Substitutions in an antibody against a phage head-tail adaptor

Target, a phage head-tail adaptor from Rhodobacterales: MAAPVHLNRRLLLEGALRLPDGAGGHTEVWQALGALWAAIGAGRGSERPAEAVTVSRLPVRVVLRAAPVGSPRRPKPGQRFVEGGRKFRILSVGEHDPQGRYLVCEAREEVAS

Starting antibody Fv: VH: QVQLKESGPGLVAPSQSLSITCTVSGFSLTDYEVNWVRQPPGKGLEWLGMIFIEGPTAYNSALKSRLSISKDNSKSQVFLKMNSLHTDDTARYYCARSNDRGLDYWGQGTTLTVSS VL: DIQMTQSPASLSASVGETVTITCRASGNISYLLAWYQQKQGKSPQLLVYYANRLLDGVPSRFSGSGSGTQYSLKINSLQPEDFGSYYCQHLYSTPWTFGGGTKLEIK

Structure prediction before any mutation:
Amino acid sequence: MAAPVHLNRRLLLEGALRLPDGAGGHTEVWQALGALWAAIGAGRGSERPAEAVTVSRLPVRVVLRAAPVGSPRRPKPGQRFVEGGRKFRILSVGEHDPQGRYLVCEAREEVAS
Amino acid sequence: QVQLKESGPGLVAPSQSLSITCTVSGFSLTDYEVNWVRQPPGKGLEWLGMIFIEGPTAYNSALKSRLSISKDNSKSQVFLKMNSLHTDDTARYYCARSNDRGLDYWGQGTTLTVSS
Amino acid sequence: DIQMTQSPASLSASVGETVTITCRASGNISYLLAWYQQKQGKSPQLLVYYANRLLDGVPSRFSGSGSGTQYSLKINSLQPEDFGSYYCQHLYSTPWTFGGGTKLEIK
Repeated sequence: MAAPVHLNRRLLLEGALRLPDGAGGHTEVWQALGALWAAIGAGRGSERPAEAVTVSRLPVRVVLRAAPVGSPRRPKPGQRFVEGGRKFRILSVGEHDPQGRYLVCEAREEVAS
Repeated sequence: QVQLKESGPGLVAPSQSLSITCTVSGFSLTDYEVNWVRQPPGKGLEWLGMIFIEGPTAYNSALKSRLSISKDNSKSQVFLKMNSLHTDDTARYYCARSNDRGLDYWGQGTTLTVSS
Repeated sequence: DIQMTQSPASLSASVGETVTITCRASGNISYLLAWYQQKQGKSPQLLVYYANRLLDGVPSRFSGSGSGTQYSLKINSLQPEDFGSYYCQHLYSTPWTFGGGTKLEIK
């Protein structure tokens, strides 16, 4: 029996832009893409460090309604969800249900560093 | 041609219950949330609650014990019930659709007067 | 719950003037703020979403701004049809609380 979908958390979807900093490097600027209702739960099994970067990360699984393919409000890897001061970097996006009505995102919470 | 229309009793005595029906057209209740908002005469807007696409509800914290929102997707209807009415509940009651931007389409509202 | 404090409660101005209405949220609402216009005897109409984006058909003399807990609606070159009441609403967590409103009267 599948659990009901309870989309009771309000998240802001943000996309990153890389802008030149005038010194040969880049600065990331995050821009709002849209607000979403979502369900947030514990992420998949064991967390594996993928990079050498030391950022405290909590694995989460985010379920939300599927915006159409090509919509700016459809999440993509590398974007993030924001809930107040909490930020969740999106690692993967897949379909949650066979009808494609909901998406599931694997994400990691980033703690301020 | 998105439309919402509220239908209610007009006049109700104190301590009784209110039932208002919002009939929608031009969109499906399986695609959008619907909100209830009231406005007492000469006063501001007060959000009462909403029903999510999936069926759960959220309510104004001060009124939660007296409110119930439900819907029938097949009839394109959303229902507001409010128990234990006071004269302070006299207001114009609106239903409004919401999306990621806000309450984008509103009904014309229906007036409820609570008086003996 | 997040409360919205809107000011001023009423405002009188002449055609052609510029006016500003403000809303303060009691907590961070992450730009999830809408502005509505309500003309006498009519239902409210959404004007601005995400704090600073205009709905299609809204005149460019309207502009929204702000971040964090402080937000503003500015109306440049006020026109007679701008008369009415204005409300902010946060669309962050429920309850989706409105500000107290601003009645804008044209002299």

The site spanned target strands bearing R10, A35, W37 and R65, and loops bearing H6, L7, R73 and G84. The heavy chain met R65 and R73 with acidic side chains, the light chain lay along A32 to A35, and both touched W37. Numbering is sequential along each chain, and residues without a chain label belong to the target. All structures here were computed, so every effect on binding is a prediction rather than a measurement. The starting antibody served as the first working design.

The first trial combined heavy-chain I53P and heavy-chain D100A. The isoleucine had rested against target R65, and the aspartate had formed a salt bridge with target R73. Predicted engagement of the target waned sharply, and the variant could not be placed reliably. Proline may have distorted its loop, or alanine may have cost a useful polar contact.

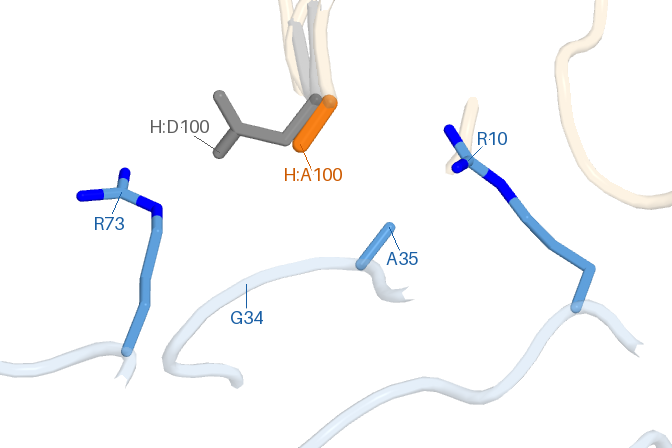
Heavy-chain D100A is overlaid on the earlier pose near target A35 and R73, with the old side chain gray, the new one orange and target residues blue. Only one of the repeated predictions is pictured each time, with dashes for its possible hydrogen bonds; the description keeps to bonds found in a majority of the models.

The second trial paired heavy-chain F52W with light-chain R53I. The phenylalanine had touched target W37, while the arginine had hydrogen-bonded to the backbone of target A32. These substitutions severely compromised predicted affinity, leaving no trustworthy model of the complex. The larger tryptophan ring may have crowded W37, although its effect could not be separated from that of the isoleucine.

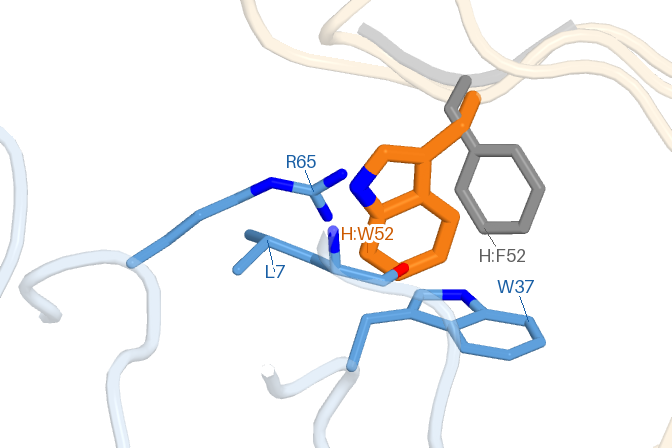
Heavy-chain F52W is overlaid on the earlier pose beside target L7, W37 and R65.

Next came heavy-chain E33T and light-chain T94E, replacing a glutamate paired with target R65 and a threonine lying against target W37. Computed affinity fell far below that of the working design, and no dependable binding mode emerged. Threonine cannot form a salt bridge, and burying a new carboxylate against tryptophan tends to be costly, so either change could have been responsible.

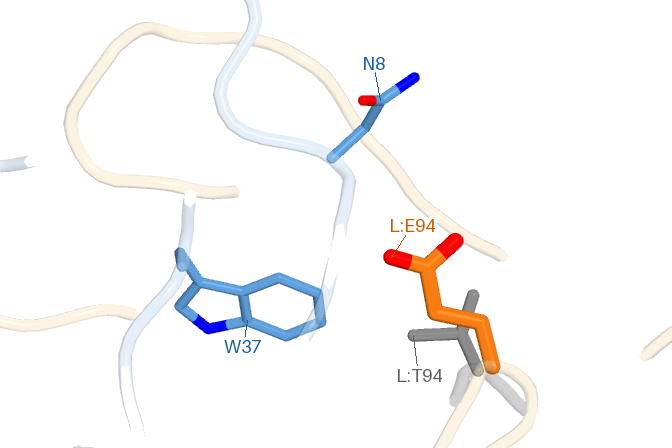
Light-chain T94E is superimposed on the earlier pose near target N8 and W37.

The fourth trial made heavy-chain I53N and light-chain Y92H. The isoleucine had contacted target R65, and the tyrosine had hydrogen-bonded to the backbone of target G84. Modeled engagement weakened greatly, and the antibody's position became uncertain. Asparagine offers less nonpolar surface to the arginine's stem, and the shorter histidine may not have reached G84.

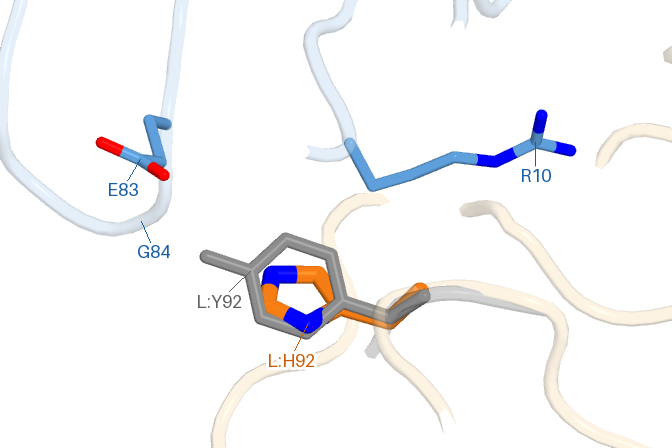
Light-chain Y92H is overlaid on the earlier pose near target R10, E83 and G84.

Heavy-chain D100G and light-chain L91F then altered the partner of target R73 and a leucine whose backbone hydrogen-bonded to target R10. The pair badly compromised expected affinity and gave no reliable pose. Glycine may have loosened the third heavy-chain loop, or phenylalanine may have been too bulky beside R10.

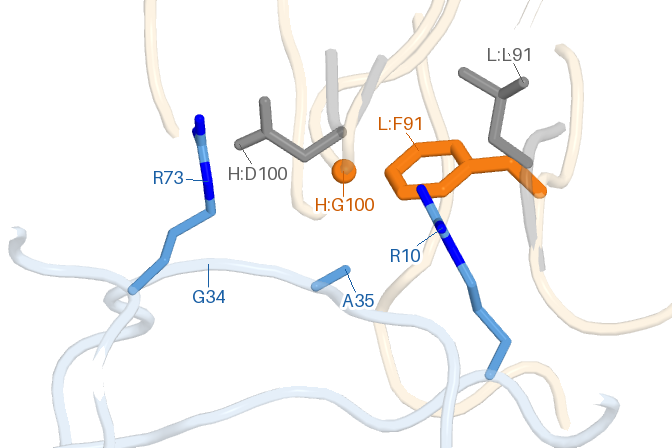
Heavy-chain D100G and light-chain L91F are shown with target R10, G34, A35 and R73.

The sixth trial, again on the starting antibody, introduced heavy-chain P56Y and light-chain N52S. The proline had leaned on target H6, whereas the asparagine had no consistent target contact. Predicted affinity rose, and both substitutions entered the working design.

The tyrosine kept the H6 contact and added a hydrogen bond to the backbone of target L7. Elsewhere, heavy-chain D100 gained a backbone hydrogen bond to R10 and contact with A35, and light-chain N28 reached G84. Heavy-chain E54 lost touch with L7, light-chain L32 with A35, and light-chain T94 with W37. Since the serine also made no lasting contact, the tyrosine, with a ring for packing and a hydroxyl for bonding, offered the likelier explanation, though neither change was tested alone.

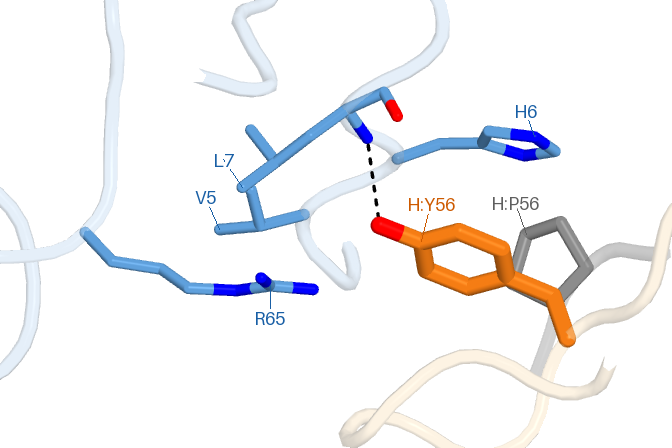
Heavy-chain P56Y is shown with target V5, H6, L7 and R65.

The seventh trial made heavy-chain E54T and heavy-chain Y56T. The glutamate had formed a salt bridge with target R65 and a hydrogen bond with Y102, while the tyrosine had held H6 and L7. Predicted engagement dropped steeply, with no credible placement on the target. Threonine, short and uncharged, probably could not reproduce the reach of either residue.

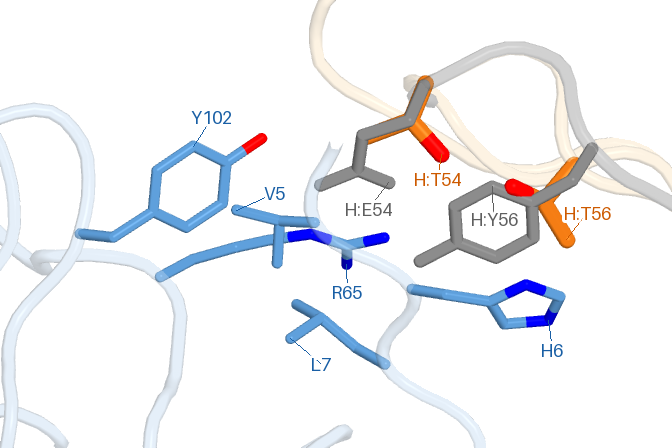
Heavy-chain E54T and Y56T are overlaid on the earlier pose near target H6, L7, R65 and Y102.

Light-chain S30G and light-chain Y31I followed. In the working design, the serine hydrogen-bonded to the backbone of target G84, and the tyrosine had no stable target contact. The substitutions boosted predicted affinity, and both were carried forward.

Glycine gave up the G84 bond, but isoleucine settled against target L12. Two branched aliphatic side chains can shield each other from water, which may have been worth more than the lost hydrogen bond. Glycine could also have helped the loop adjust, so the gain belonged to the pair.

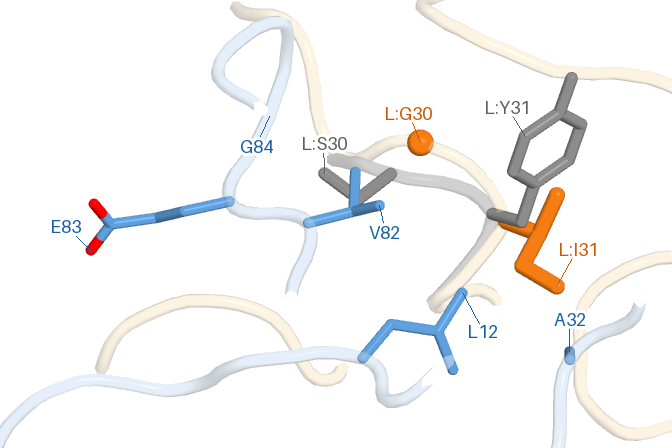
Light-chain S30G and Y31I are shown with target L12, A32 and G84.

The ninth trial tested heavy-chain F52Y and heavy-chain I53F, at positions touching target W37 and R65, respectively. Computed affinity fell relative to the working design. The tyrosine kept W37 and bonded to the L7 backbone, while the phenylalanine spread across L7, W37 and R65. However, heavy-chain E33 and E54 both lost their R65 salt bridges, and heavy-chain Y56 lost its L7 bond. Heavy-chain E33 switched to R10, and heavy-chain T30 and D31 picked up R65. The added bulk apparently forced a less favorable polar network, despite the new contacts.

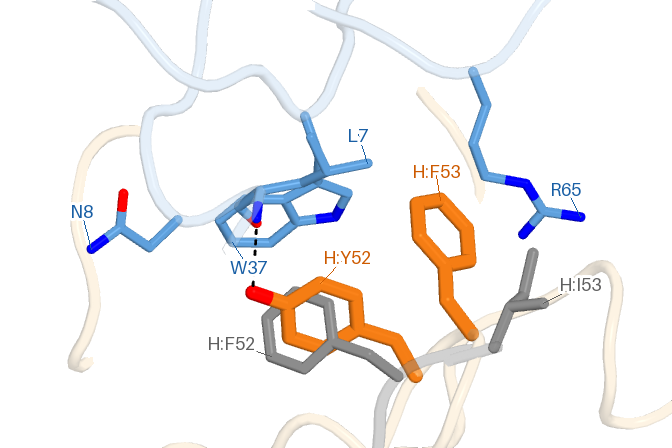
Heavy-chain F52Y and I53F are shown with target L7, W37 and R65.

The tenth trial combined heavy-chain D100S and light-chain R53A. By now the aspartate touched target A35 and bonded through its backbone to R10, while the arginine still bonded to the A32 backbone. Modeled engagement persisted essentially unchanged, and the working design was retained. Serine preserved both of the aspartate's contacts, while alanine let go of A32. This suggested that neither the negative charge nor the A32 bond was essential in this design.

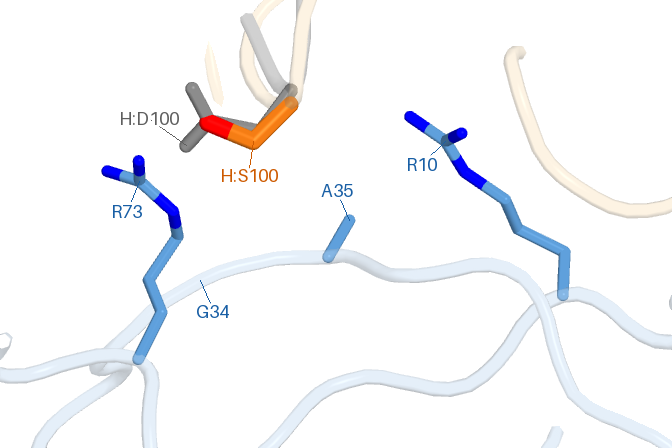
Heavy-chain D100S is shown with target R10, G34, A35 and R73.

Light-chain I31M and light-chain L55E then replaced the isoleucine against target L12 and a leucine with no regular target contact. The substitutions left predicted affinity about the same and were not adopted. Neither new residue held a contact, but light-chain L32 and Y50 now touched L12. Those residues may have compensated by covering the same hydrophobic spot.

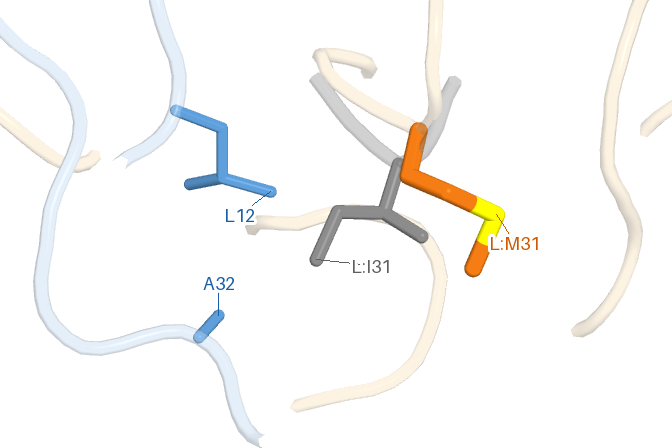
Light-chain I31M is shown with target L12 and A32.

The twelfth trial made heavy-chain F52R and light-chain L91T, changing the ring against target W37 and the leucine whose backbone bonded to R10. Expected affinity stayed roughly level, so the working design stood. Arginine lay against W37 and bonded to the L7 backbone, while threonine only grazed R10. Heavy-chain E33 traded its R65 salt bridge for a hydrogen bond to W37, heavy-chain Y56 moved its bond from L7 to V5, heavy-chain E54 lost Y102, and light-chain Y50 gained L12. Arginine's long stem and flat tip plausibly stood in for the ring, with the other gains and losses balancing.

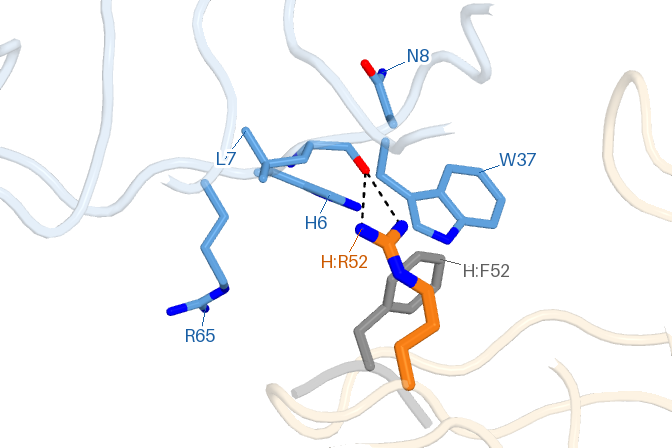
Heavy-chain F52R is shown with target L7, W37 and R65.

Heavy-chain D100L came next, with light-chain T94W. The aspartate had contacted target R10 and A35, and the threonine was again touching W37 in the working design. Predicted engagement waned drastically. The antibody adopted a different pose, with leucine against target L17 and Q31 and tryptophan against L33. One or both of these bulkier, hydrophobic residues probably fitted poorly in the original interface.

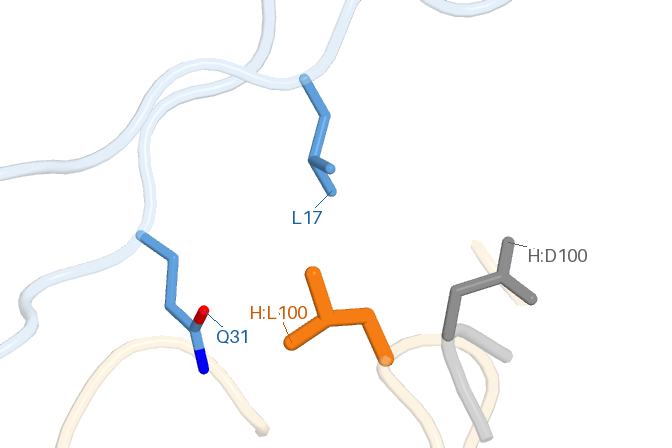
Heavy-chain D100L is shown near target L17 and Q31, with the earlier antibody overlaid on the new pose.

The fourteenth trial paired heavy-chain Y56K with light-chain Y50R. The first tyrosine had touched target H6 and bonded to the L7 backbone, and the second had done likewise with G34 and the A35 backbone. The substitutions greatly compromised computed affinity, and no convincing complex remained. Flexible, positively charged side chains may have replaced the rings poorly, especially at a site already rich in arginine.

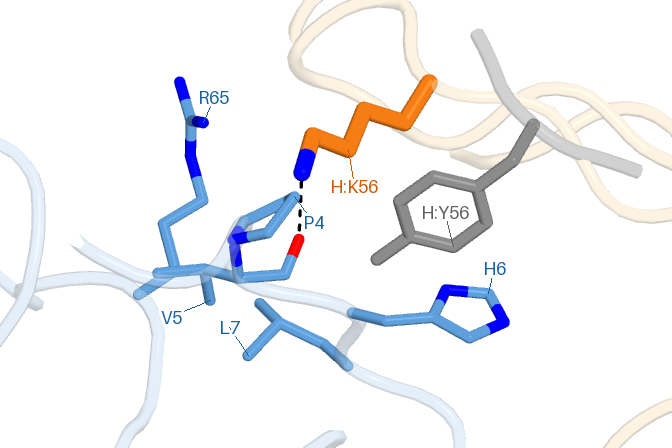
Heavy-chain Y56K is shown with target V5, H6, L7 and R65.

Heavy-chain E33Y and heavy-chain Y56W then changed a salt-bridge partner of target R65 and the tyrosine at H6 and L7. Predicted affinity fell far below that of the working design. The pose changed, leaving the new tyrosine without a stable contact and the tryptophan against target P68, G70, S71 and P72, with a hydrogen bond to the G70 backbone. Lost charge, added bulk or both may have disfavored the original arrangement.

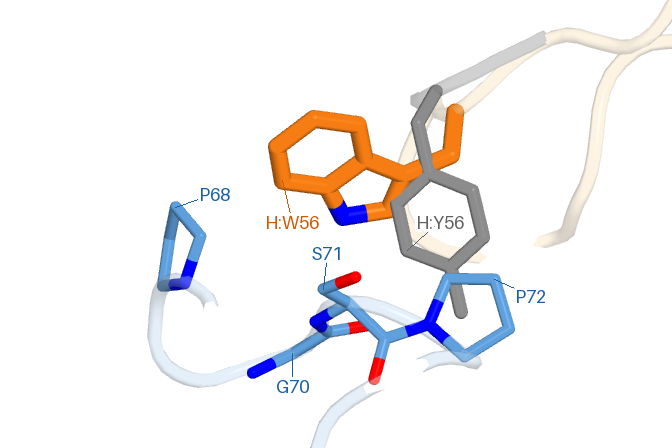
Heavy-chain Y56W is shown near target P68, G70, S71 and P72, with the earlier antibody overlaid on the new pose.

The sixteenth trial made heavy-chain E33Q and heavy-chain F52I, at the contacts with target R65 and W37. Modeled engagement declined sharply, and the binding mode was unresolved. Glutamine keeps glutamate's size without its charge, hinting that the acid mattered, although isoleucine, which branches close to the backbone, might also have fitted badly.

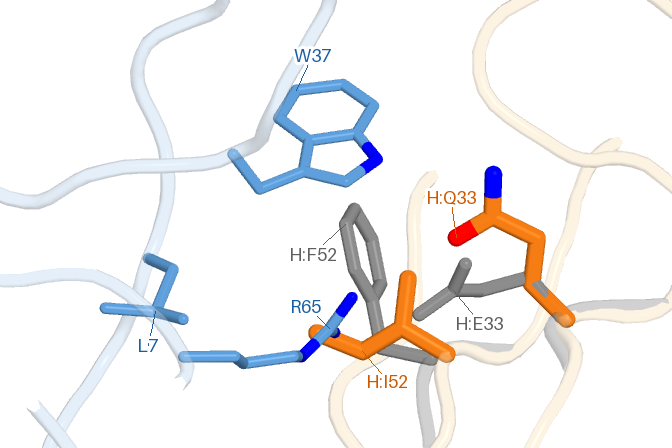
Heavy-chain E33Q and F52I are overlaid on the earlier pose near target L7, W37 and R65.

The seventeenth trial combined heavy-chain F52L and light-chain L91E, revisiting the ring on target W37 and the backbone bond to R10. The substitutions left predicted affinity roughly unchanged and were not kept. Leucine maintained the W37 contact, while glutamate scarcely reached R10. Heavy-chain E33 gained packing and a hydrogen bond with W37, and the heavy-chain N99 backbone bonded to R10. Heavy-chain Y56 lost its L7 bond, and heavy-chain D100 lost A35. Covering W37 from this position apparently did not require an aromatic ring.

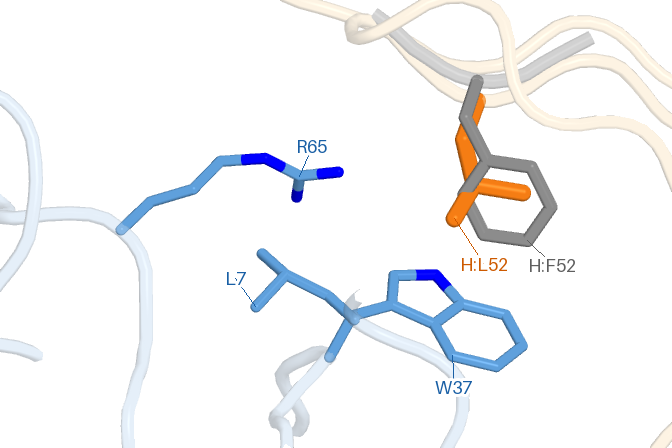
Heavy-chain F52L is shown with target L7, W37 and R65.

The best design overall came from the eighth trial and carried heavy-chain P56Y with light-chain S30G, Y31I and N52S. It was predicted to bind better than the starting antibody, and its interface was modeled with confidence.

Final design: VH: QVQLKESGPGLVAPSQSLSITCTVSGFSLTDYEVNWVRQPPGKGLEWLGMIFIEGYTAYNSALKSRLSISKDNSKSQVFLKMNSLHTDDTARYYCARSNDRGLDYWGQGTTLTVSS VL: DIQMTQSPASLSASVGETVTITCRASGNIGILLAWYQQKQGKSPQLLVYYASRLLDGVPSRFSGSGSGTQYSLKINSLQPEDFGSYYCQHLYSTPWTFGGGTKLEIK

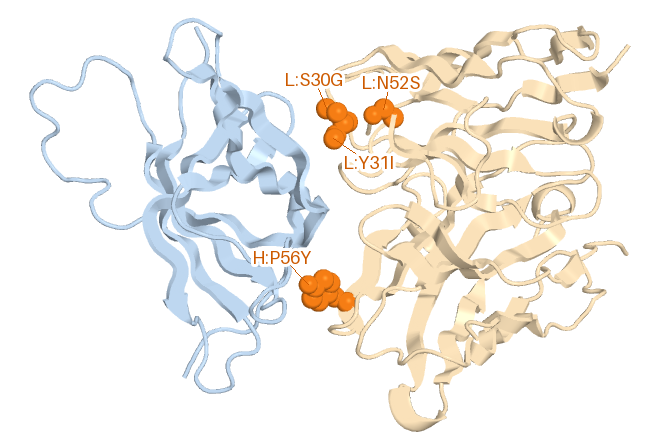
The final complex is shown with the target pale blue, the antibody pale orange and the side chains that differ from the start as orange spheres.

Because every trial changed two residues, the preferences at single positions remained inferences. The predictions favored acids at heavy-chain 33 and 54, facing target R65, with isoleucine at heavy-chain 53. Every variant that replaced either acid fared much worse, although one variant lost the heavy-chain E33 salt bridge without evident cost. They also favored tyrosines at heavy-chain 56 and light-chain 50, each combining packing with a bond to the target backbone, and hydrophobic cover for target L12, supplied by light-chain I31 next to a glycine.

Target W37 was surrounded by heavy-chain M50 and F52 and light-chain T94 and W96. Heavy-chain 52 accepted phenylalanine, leucine or arginine, whereas tryptophan, tyrosine and isoleucine appeared only in poorer pairs. Near target R10, where the hydrogen bonds came from the antibody backbone, the predictions favored a small polar residue, aspartate or serine, at heavy-chain 100 and tolerated leucine, threonine or glutamate at light-chain 91. They argued against removing the acids near R65, exchanging both of those contact tyrosines for positive charges, and crowding larger rings around W37.